Engineer: The target is a UPF0262 family protein from Alphaproteobacteria: MTKIHRIVEVKLDTGSIGVKSADIEVERHRAISDLLDENHFRLAEPEHAEGPYRLYLSLSPDRMVMLVGCTKTGHEAEIPLPLTVLKKHISDYVIVCDNFYKTARAGEIHRLEAIDAGRRSIHDEAAELIAEILENKVILDKTTARRLFSLLYVLHMRGTPTII

The starting binder is a nanobody: DVQLVESGGGLVQAGGSLGLSCAASGTIFGLLMMGWYRQAPGKQREMVATSFAGGDTNYADSAKGRFTISRDNAKNTVYLQMNSLKPEDTAVYYCNYASMSVSSDMKMYWGQGTQVTVSS

The predicted pose of the binder on its target:
Amino acid sequence: MTKIHRIVEVKLDTGSIGVKSADIEVERHRAISDLLDENHFRLAEPEHAEGPYRLYLSLSPDRMVMLVGCTKTGHEAEIPLPLTVLKKHISDYVIVCDNFYKTARAGEIHRLEAIDAGRRSIHDEAAELIAEILENKVILDKTTARRLFSLLYVLHMRGTPTII
Amino acid sequence: DVQLVESGGGLVQAGGSLGLSCAASGTIFGLLMMGWYRQAPGKQREMVATSFAGGDTNYADSAKGRFTISRDNAKNTVYLQMNSLKPEDTAVYYCNYASMSVSSDMKMYWGQGTQVTVSS
């Protein structure tokens, strides 16, 4: 792991993403914090591969756009992440998260590990797809790809399953 | 790294009472369950009481009617009031928190345990 092959800042385009309910904003801040805490991320282009990087994220109906700024060189790369190819994973993730919360509220603790394992499987599949989509543009590890999926997911949330 | 801090254990005579508490050393996002487990020498760890988000509680048969779980959500603290204690309640008591959020995997937190000894 190289100290400079990482994202150090994430900003959201308020025009396209907007500001949502407090519950959703908590999930968004958590997803950003988790990504920034530890990640392995670099541009594939050799001139800009050293980082560190700043991300500016925006949304359109069919994609999340990552504007990647290399802090060392001043270079900016626009990298789209098509939402259409992740539609199944997003839908399945909604369903399994809802099932987890309902099961926890019902007190059926013995089932939570199996449900969470299923949730992690969807997460892993989505992470692999993200890494594949980005293959020629960005080099990242599995954990970073998982956290990018989490971030993509929370930016599309319209309501939060609430346990409280 | 978040740690659970337990207090309230000790030595008590049969028929007596003890109150246990457990607080997180920091913020746990997506906190959905707080509870108490116990382990007597030579036995498996067993659930005593759990408190779920939304207020539902669950008790082991051995604890019903004698033990009461409660929580302070603002302090991320769980309590176990134990009344009418019996020698068979002697065990190490562990607090347990479980979290899950939309953006993160399930995580389980365990305290280091506090000894409760009930003398006859």

How does it sit?

Analyst: Mostly through CDR3. Numbered sequentially rather than by an antibody scheme, binder Met100 and Met106 share target Phe100, binder Val102 lies against target Tyr153 and Val154, and the loop's backbone hydrogen-bonds to target Tyr93, Asp116 and Arg119. CDR1 and CDR2 add hydrophobic contacts. All these structures are modelled, and the outcomes drawn from them are predictions rather than measurements.

Engineer: What do the binder substitutions Phe52→Trp and Val102→Lys do together?

Analyst: Phe52 rests on target Ala104, and Val102 on target Glu27, Tyr153 and Val154. The variant ranks far worse than the start and cannot be placed reliably. Burying a charge at a largely hydrophobic site is a plausible cause, though the bulkier tryptophan may contribute.

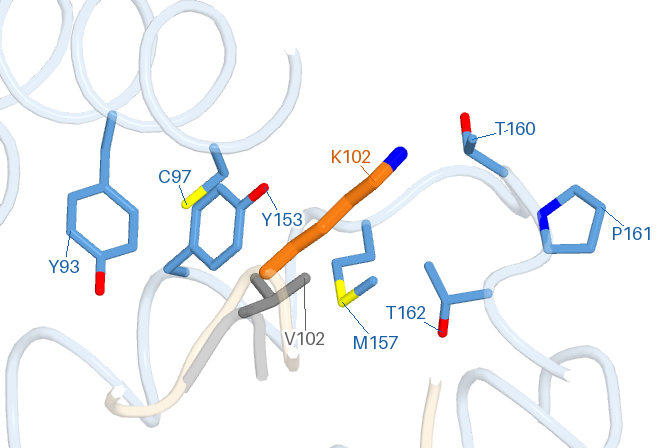
Val102→Lys, with the old side chain gray, the new one orange, and target residues, including Tyr93 and Tyr153, blue. In every panel, a dashed line is a polar contact in that particular model; only those that persist from model to model count as bonds in the text.

Engineer: And Leu32→Ile with Ser104→Phe?

Analyst: Leu32 in CDR1 touches target Phe100, while the backbone of Ser104 in CDR3 hydrogen-bonds to target Arg119. The pair is predicted to bind more weakly. Its placement is too uncertain to show whether isoleucine's branching or phenylalanine's bulk matters.

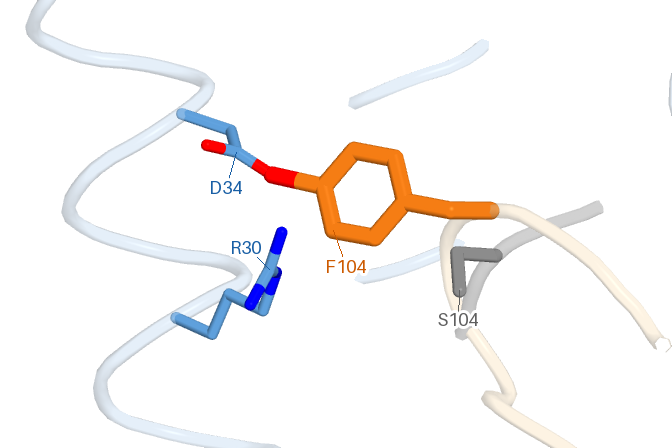
Ser104→Phe with target Arg30 and Asp34.

Engineer: What about Phe52→Asn with Ser104→Ala?

Analyst: These replace the ring on target Ala104 and the serine whose backbone holds target Arg119. The variant ranks worse, and no dependable arrangement emerges. Asparagine may sacrifice hydrophobic contact, or alanine may alter the loop's shape.

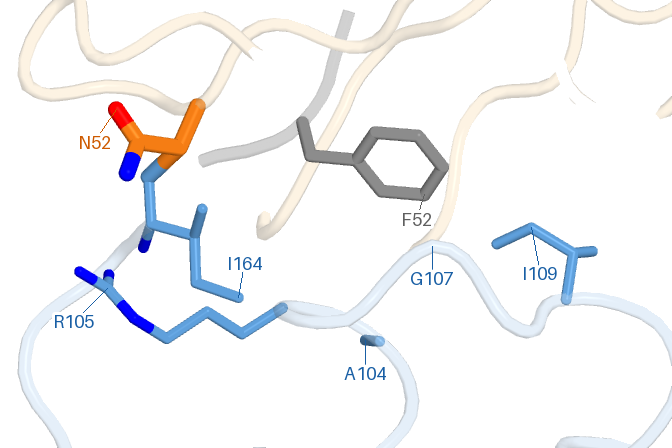
Phe52→Asn with target Ala104, Arg105 and Gly107.

Engineer: How does Met100→Pro with Ser104→Phe fare?

Analyst: Met100 contacts target Phe100, Tyr101 and Arg119, which is also the serine's partner. The combination is predicted to be severely damaging, leaving the pose unresolved. Proline removes a long side chain and constrains the backbone, but every variant changing Ser104 also loses, so the blame cannot be divided.

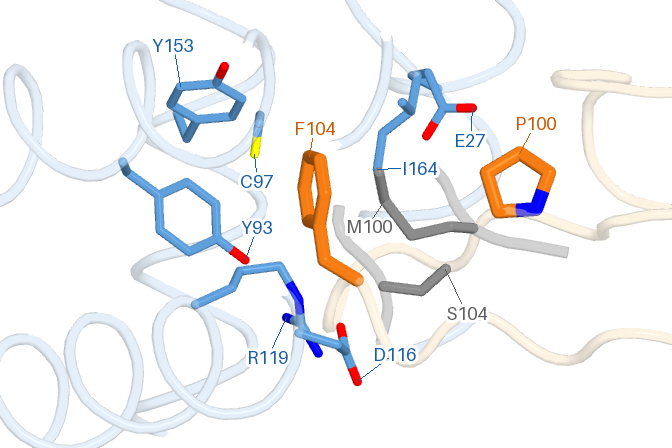
Met100→Pro and Ser104→Phe with target Tyr93, Asp116 and Arg119.

Engineer: What happens with Phe29→Leu and Gly54→Ala?

Analyst: Phe29 in CDR1 lies against target Val26 and Arg30, and Gly54 in CDR2 grazes target Ile163. The ranking hardly moves, so the start remains the incumbent. Leucine only brushes target Arg30, and alanine target Tyr101, suggesting the ring at 29 is dispensable.

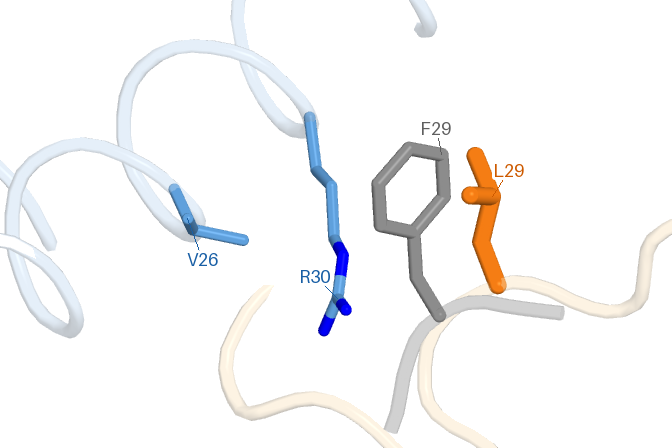
Phe29→Leu with target Val26 and Arg30.

Engineer: And Met106→Trp alone?

Analyst: Met106 meets target Phe100, Leu112, Glu113 and Asp116, with a backbone hydrogen bond to the last. The substitution is predicted to be tolerated, but is not kept. Tryptophan retains only the packing against target Phe100 and Asp116, and binder Asp105 leaves target Arg120. The broad ring may offset those losses.

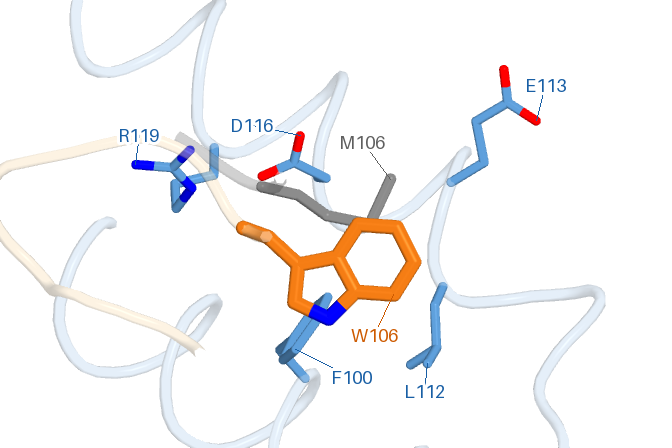
Met106→Trp with target Phe100, Leu112, Glu113 and Asp116.

Engineer: What of Thr50→Leu with Ala53→Phe, both in CDR2?

Analyst: Thr50 has no consistent partner, and Ala53 skims target Ile163 and Ile164. This variant ranks level with the incumbent, which stays. Leucine lightly touches target Ala104, Arg105 and Gly107, while phenylalanine settles on target Ile164, a chain end perhaps too mobile to reward it.

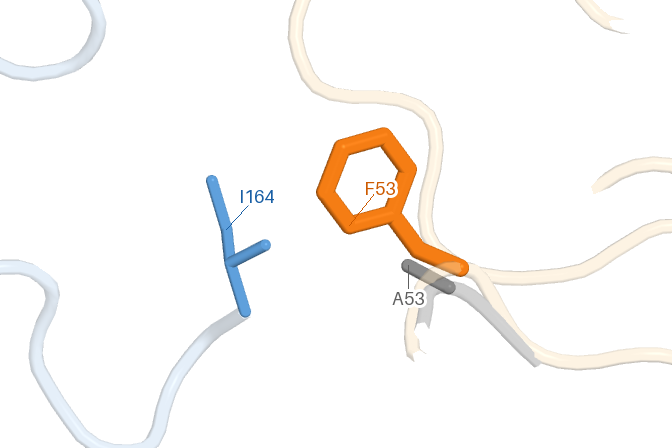
Ala53→Phe with target Ile164, the old binder superimposed on the new pose.

Engineer: What does Ser101→Tyr do?

Analyst: Ser101 in CDR3 hydrogen-bonds through its backbone to target Arg119. With tyrosine, the model finds binding less likely. That bond disappears as the ring meets target Glu27 and Arg30, and binder Phe29 loses target Arg30. Neighboring binder residues gain contacts with target Tyr93 and Glu27, but the ring probably shifts the loop from a better seat.

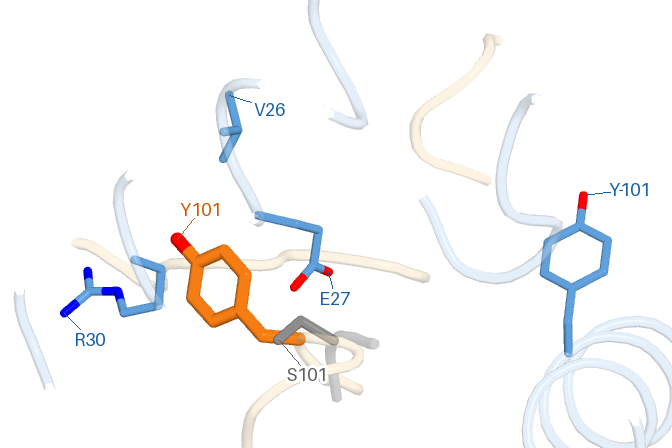
Ser101→Tyr with target Val26, Glu27 and Arg30.

Engineer: How about Gly30→Asn with Leu32→Phe in CDR1?

Analyst: Gly30 makes no lasting contact, and Leu32 touches target Phe100. The pair ranks better and becomes the incumbent. Asparagine lies along target Arg30 and hydrogen-bonds to it, while phenylalanine spans target Phe100 and Ala104. An amide oxygen suits arginine, and a ring covers more hydrophobic surface, so either could explain the gain.

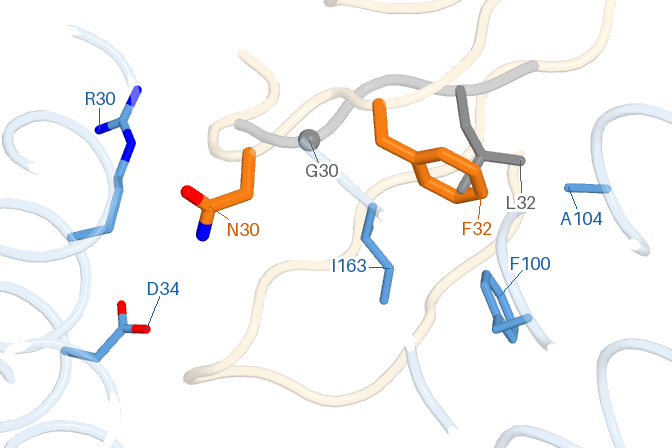
Leu32→Phe and Gly30→Asn with target Arg30, Phe100 and Ala104.

Engineer: On that background, what does Val102→Thr do?

Analyst: Val102 here contacts target Glu27, Tyr93, Tyr153 and Val154, with backbone bonds to target Tyr93 and Ser150. Predicted binding is about the same, and valine stays. Threonine keeps both bonds, still touches target Tyr153 and Val154, and hydrogen-bonds to target Glu27. Its valine-like shape probably preserves the fit.

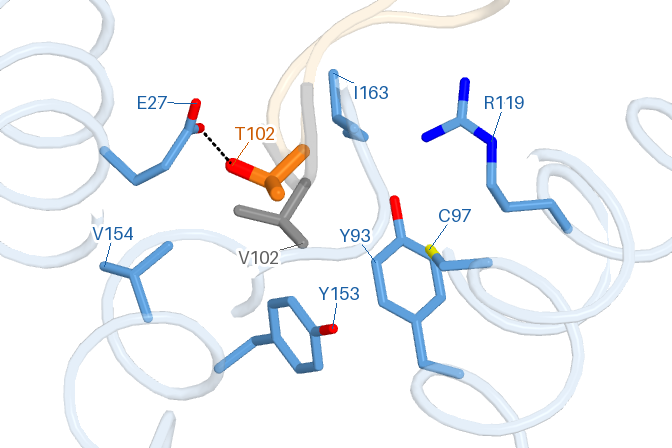
Val102→Thr with target Glu27, Tyr93, Tyr153 and Val154.

Engineer: And Phe52→Met with Asp105→Pro?

Analyst: Phe52 now touches target Ala104 and Arg105. Asp105 in CDR3 rests on target Arg120 and forms a salt bridge with target Arg146, but sits near the like charge of target Asp116. The variant is predicted to bind more tightly, and both substitutions carry forward. Methionine adds target Tyr101, proline keeps target Arg120, and binder Thr50, Thr57 and Asn58 engage target Arg105. Flexible methionine may let CDR2 settle, or removing the repulsion may outweigh the lost salt bridge.

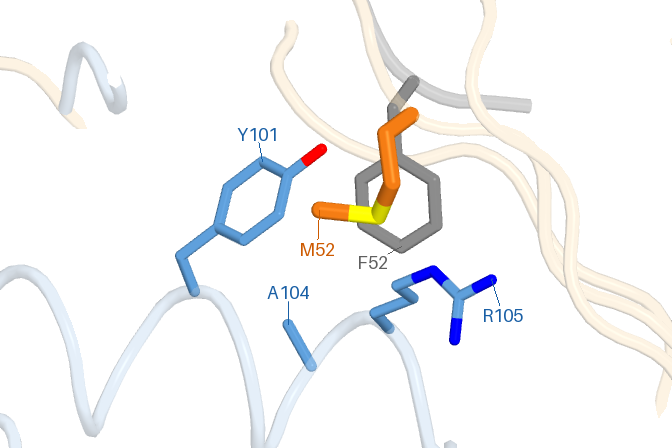
Phe52→Met with target Tyr101, Ala104 and Arg105.

Engineer: What comes of Asp56→Asn with Ser103→Thr?

Analyst: Asp56 in CDR2 forms a salt bridge with target Arg105, and Ser103 in CDR3 hydrogen-bonds to target Asp34. This ranks worse than the incumbent. Asparagine only grazes target Arg105 and Ile164, binder Thr50 and Thr57 lose their bonds to that arginine, and the new threonine trades its predecessor's bond for contact with target Ala31 and Ser150. Losing the charge may loosen CDR2, though neither substitution is isolated.

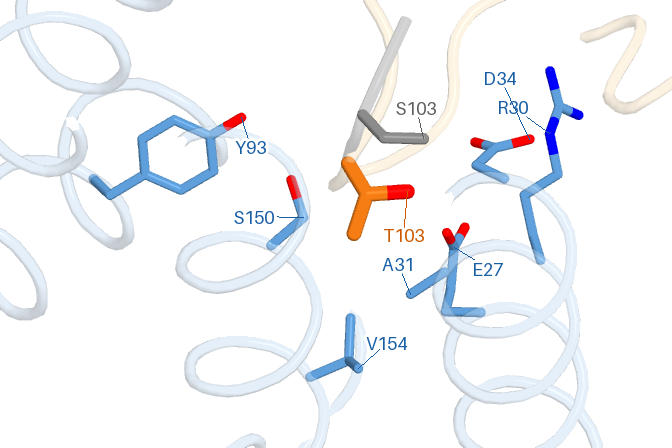
Ser103→Thr with target Ala31, Asp34 and Ser150.

Engineer: What about Ala98→Ile?

Analyst: Ala98, early in CDR3, has no regular target partner. The substitution is predicted to be advantageous and joins the incumbent. Isoleucine reaches target Phe100, probably filling space that alanine leaves empty. Nearby, binder Met33 replaces binder Phe32 against target Ala104, and binder Met108 leaves target Leu112.

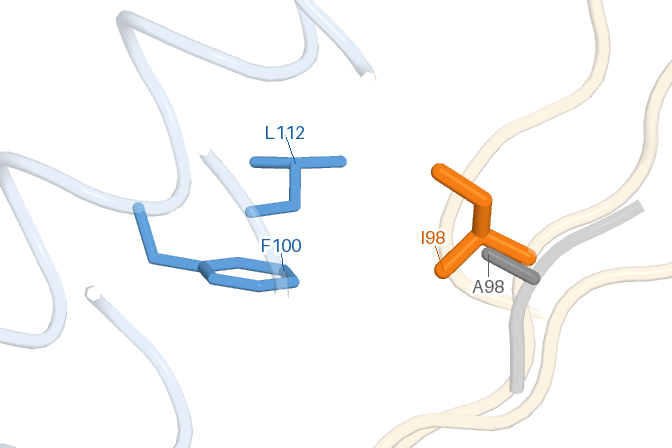
Ala98→Ile with target Phe100 and Leu112.

Engineer: And Ile98→Val?

Analyst: Ile98 leans on target Phe100. Shortening it leaves the ranking essentially unchanged, so isoleucine stays. Valine still reaches that ring, while binder Phe32 and Met108 regain target Ala104 and Leu112, respectively. Either branched side chain seems large enough.

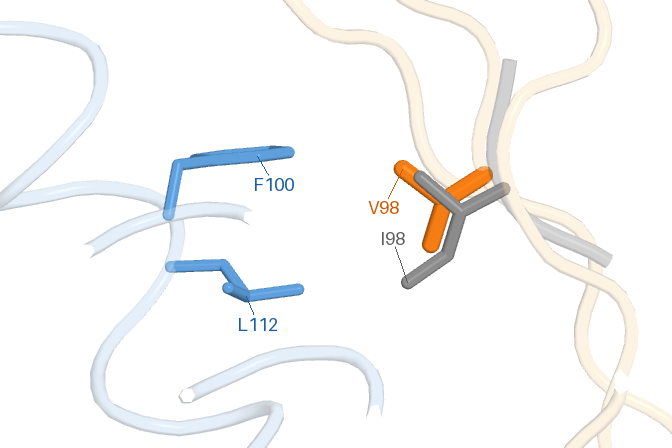
Ile98→Val with target Phe100 and Leu112.

Engineer: How does Asn30→Leu compare?

Analyst: Asn30 both touches and hydrogen-bonds to target Arg30. Leucine is predicted to be tolerated, without displacing the incumbent. It lies against the arginine with no hydrogen bond, which suggests that bond is not essential.

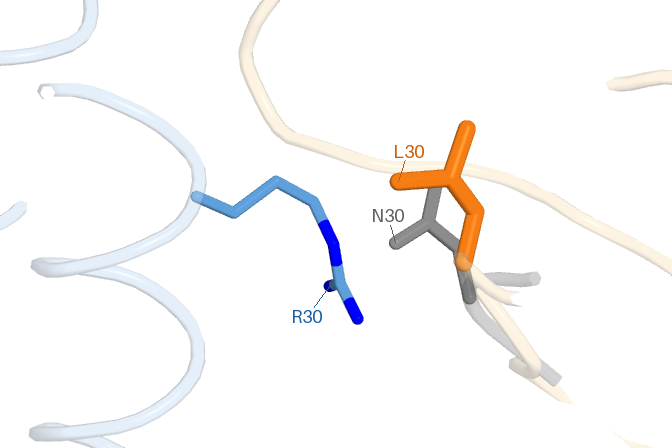
Asn30→Leu with target Arg30.

Engineer: What does Thr50→Ser do?

Analyst: Thr50 now rests against target Arg105 and hydrogen-bonds to its backbone. The variant ranks about the same, and threonine is retained. Serine keeps the bond without the packing, so the methyl group appears to matter little.

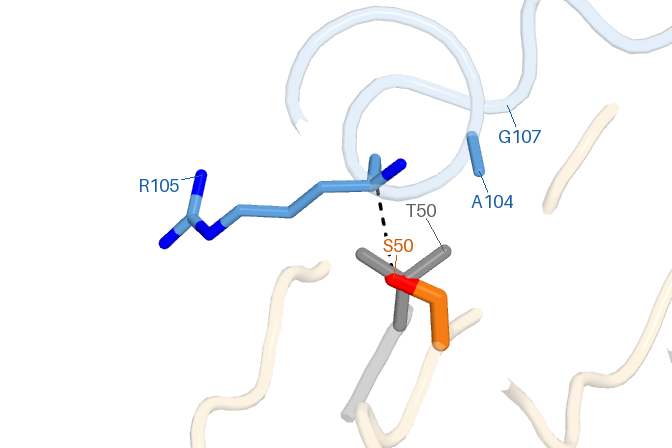
Thr50→Ser with target Ala104, Arg105 and Gly107.

Engineer: Which design is best overall?

Analyst: The one carrying Gly30→Asn, Leu32→Phe, Phe52→Met, Ala98→Ile and Asp105→Pro. It ranks far better than the start, with moderate confidence in its predicted interface.

Its sequence is: DVQLVESGGGLVQAGGSLGLSCAASGTIFNLFMMGWYRQAPGKQREMVATSMAGGDTNYADSAKGRFTISRDNAKNTVYLQMNSLKPEDTAVYYCNYISMSVSSPMKMYWGQGTQVTVSS

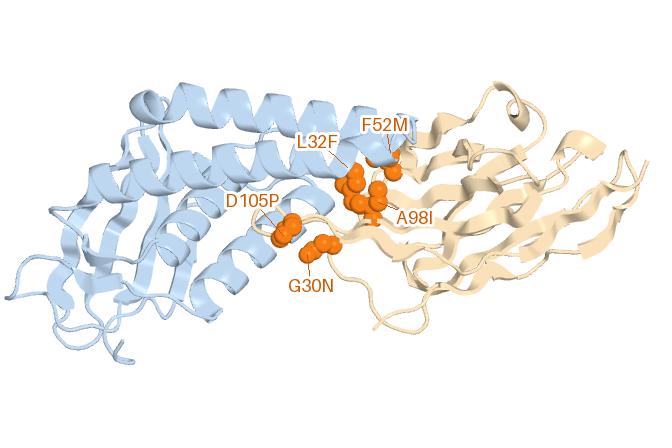
The whole final complex, with the target pale blue, the binder pale orange, and side chains that differ from the start as orange spheres.

Engineer: What does this target want from a binder?

Analyst: The predictions favor hydrophobic cover around target Phe100, supplied by binder Phe32, Ile98, Met100 and Met106. The clearest evidence is at binder position 98, where isoleucine alone improves on alanine and valine does about as well.

They also favor a CDR2 gathered around target Arg105, with flexible Met52, negatively charged Asp56 and a small hydroxyl side chain at 50. In CDR3, they favor serine at 101 and valine or threonine at 102, with the backbone bonding to target Arg119 and Tyr93. Uncharged proline seems to suit binder position 105, near target Asp116. Support for the choices at 32, 52, 56 and 105 comes only from paired substitutions.

By the model, tyrosine at binder position 101 is best avoided. Proline at 100, lysine at 102, tryptophan or asparagine at 52, asparagine at 56, threonine at 103, and phenylalanine or alanine at 104 are also suspect, though each loses only alongside another substitution.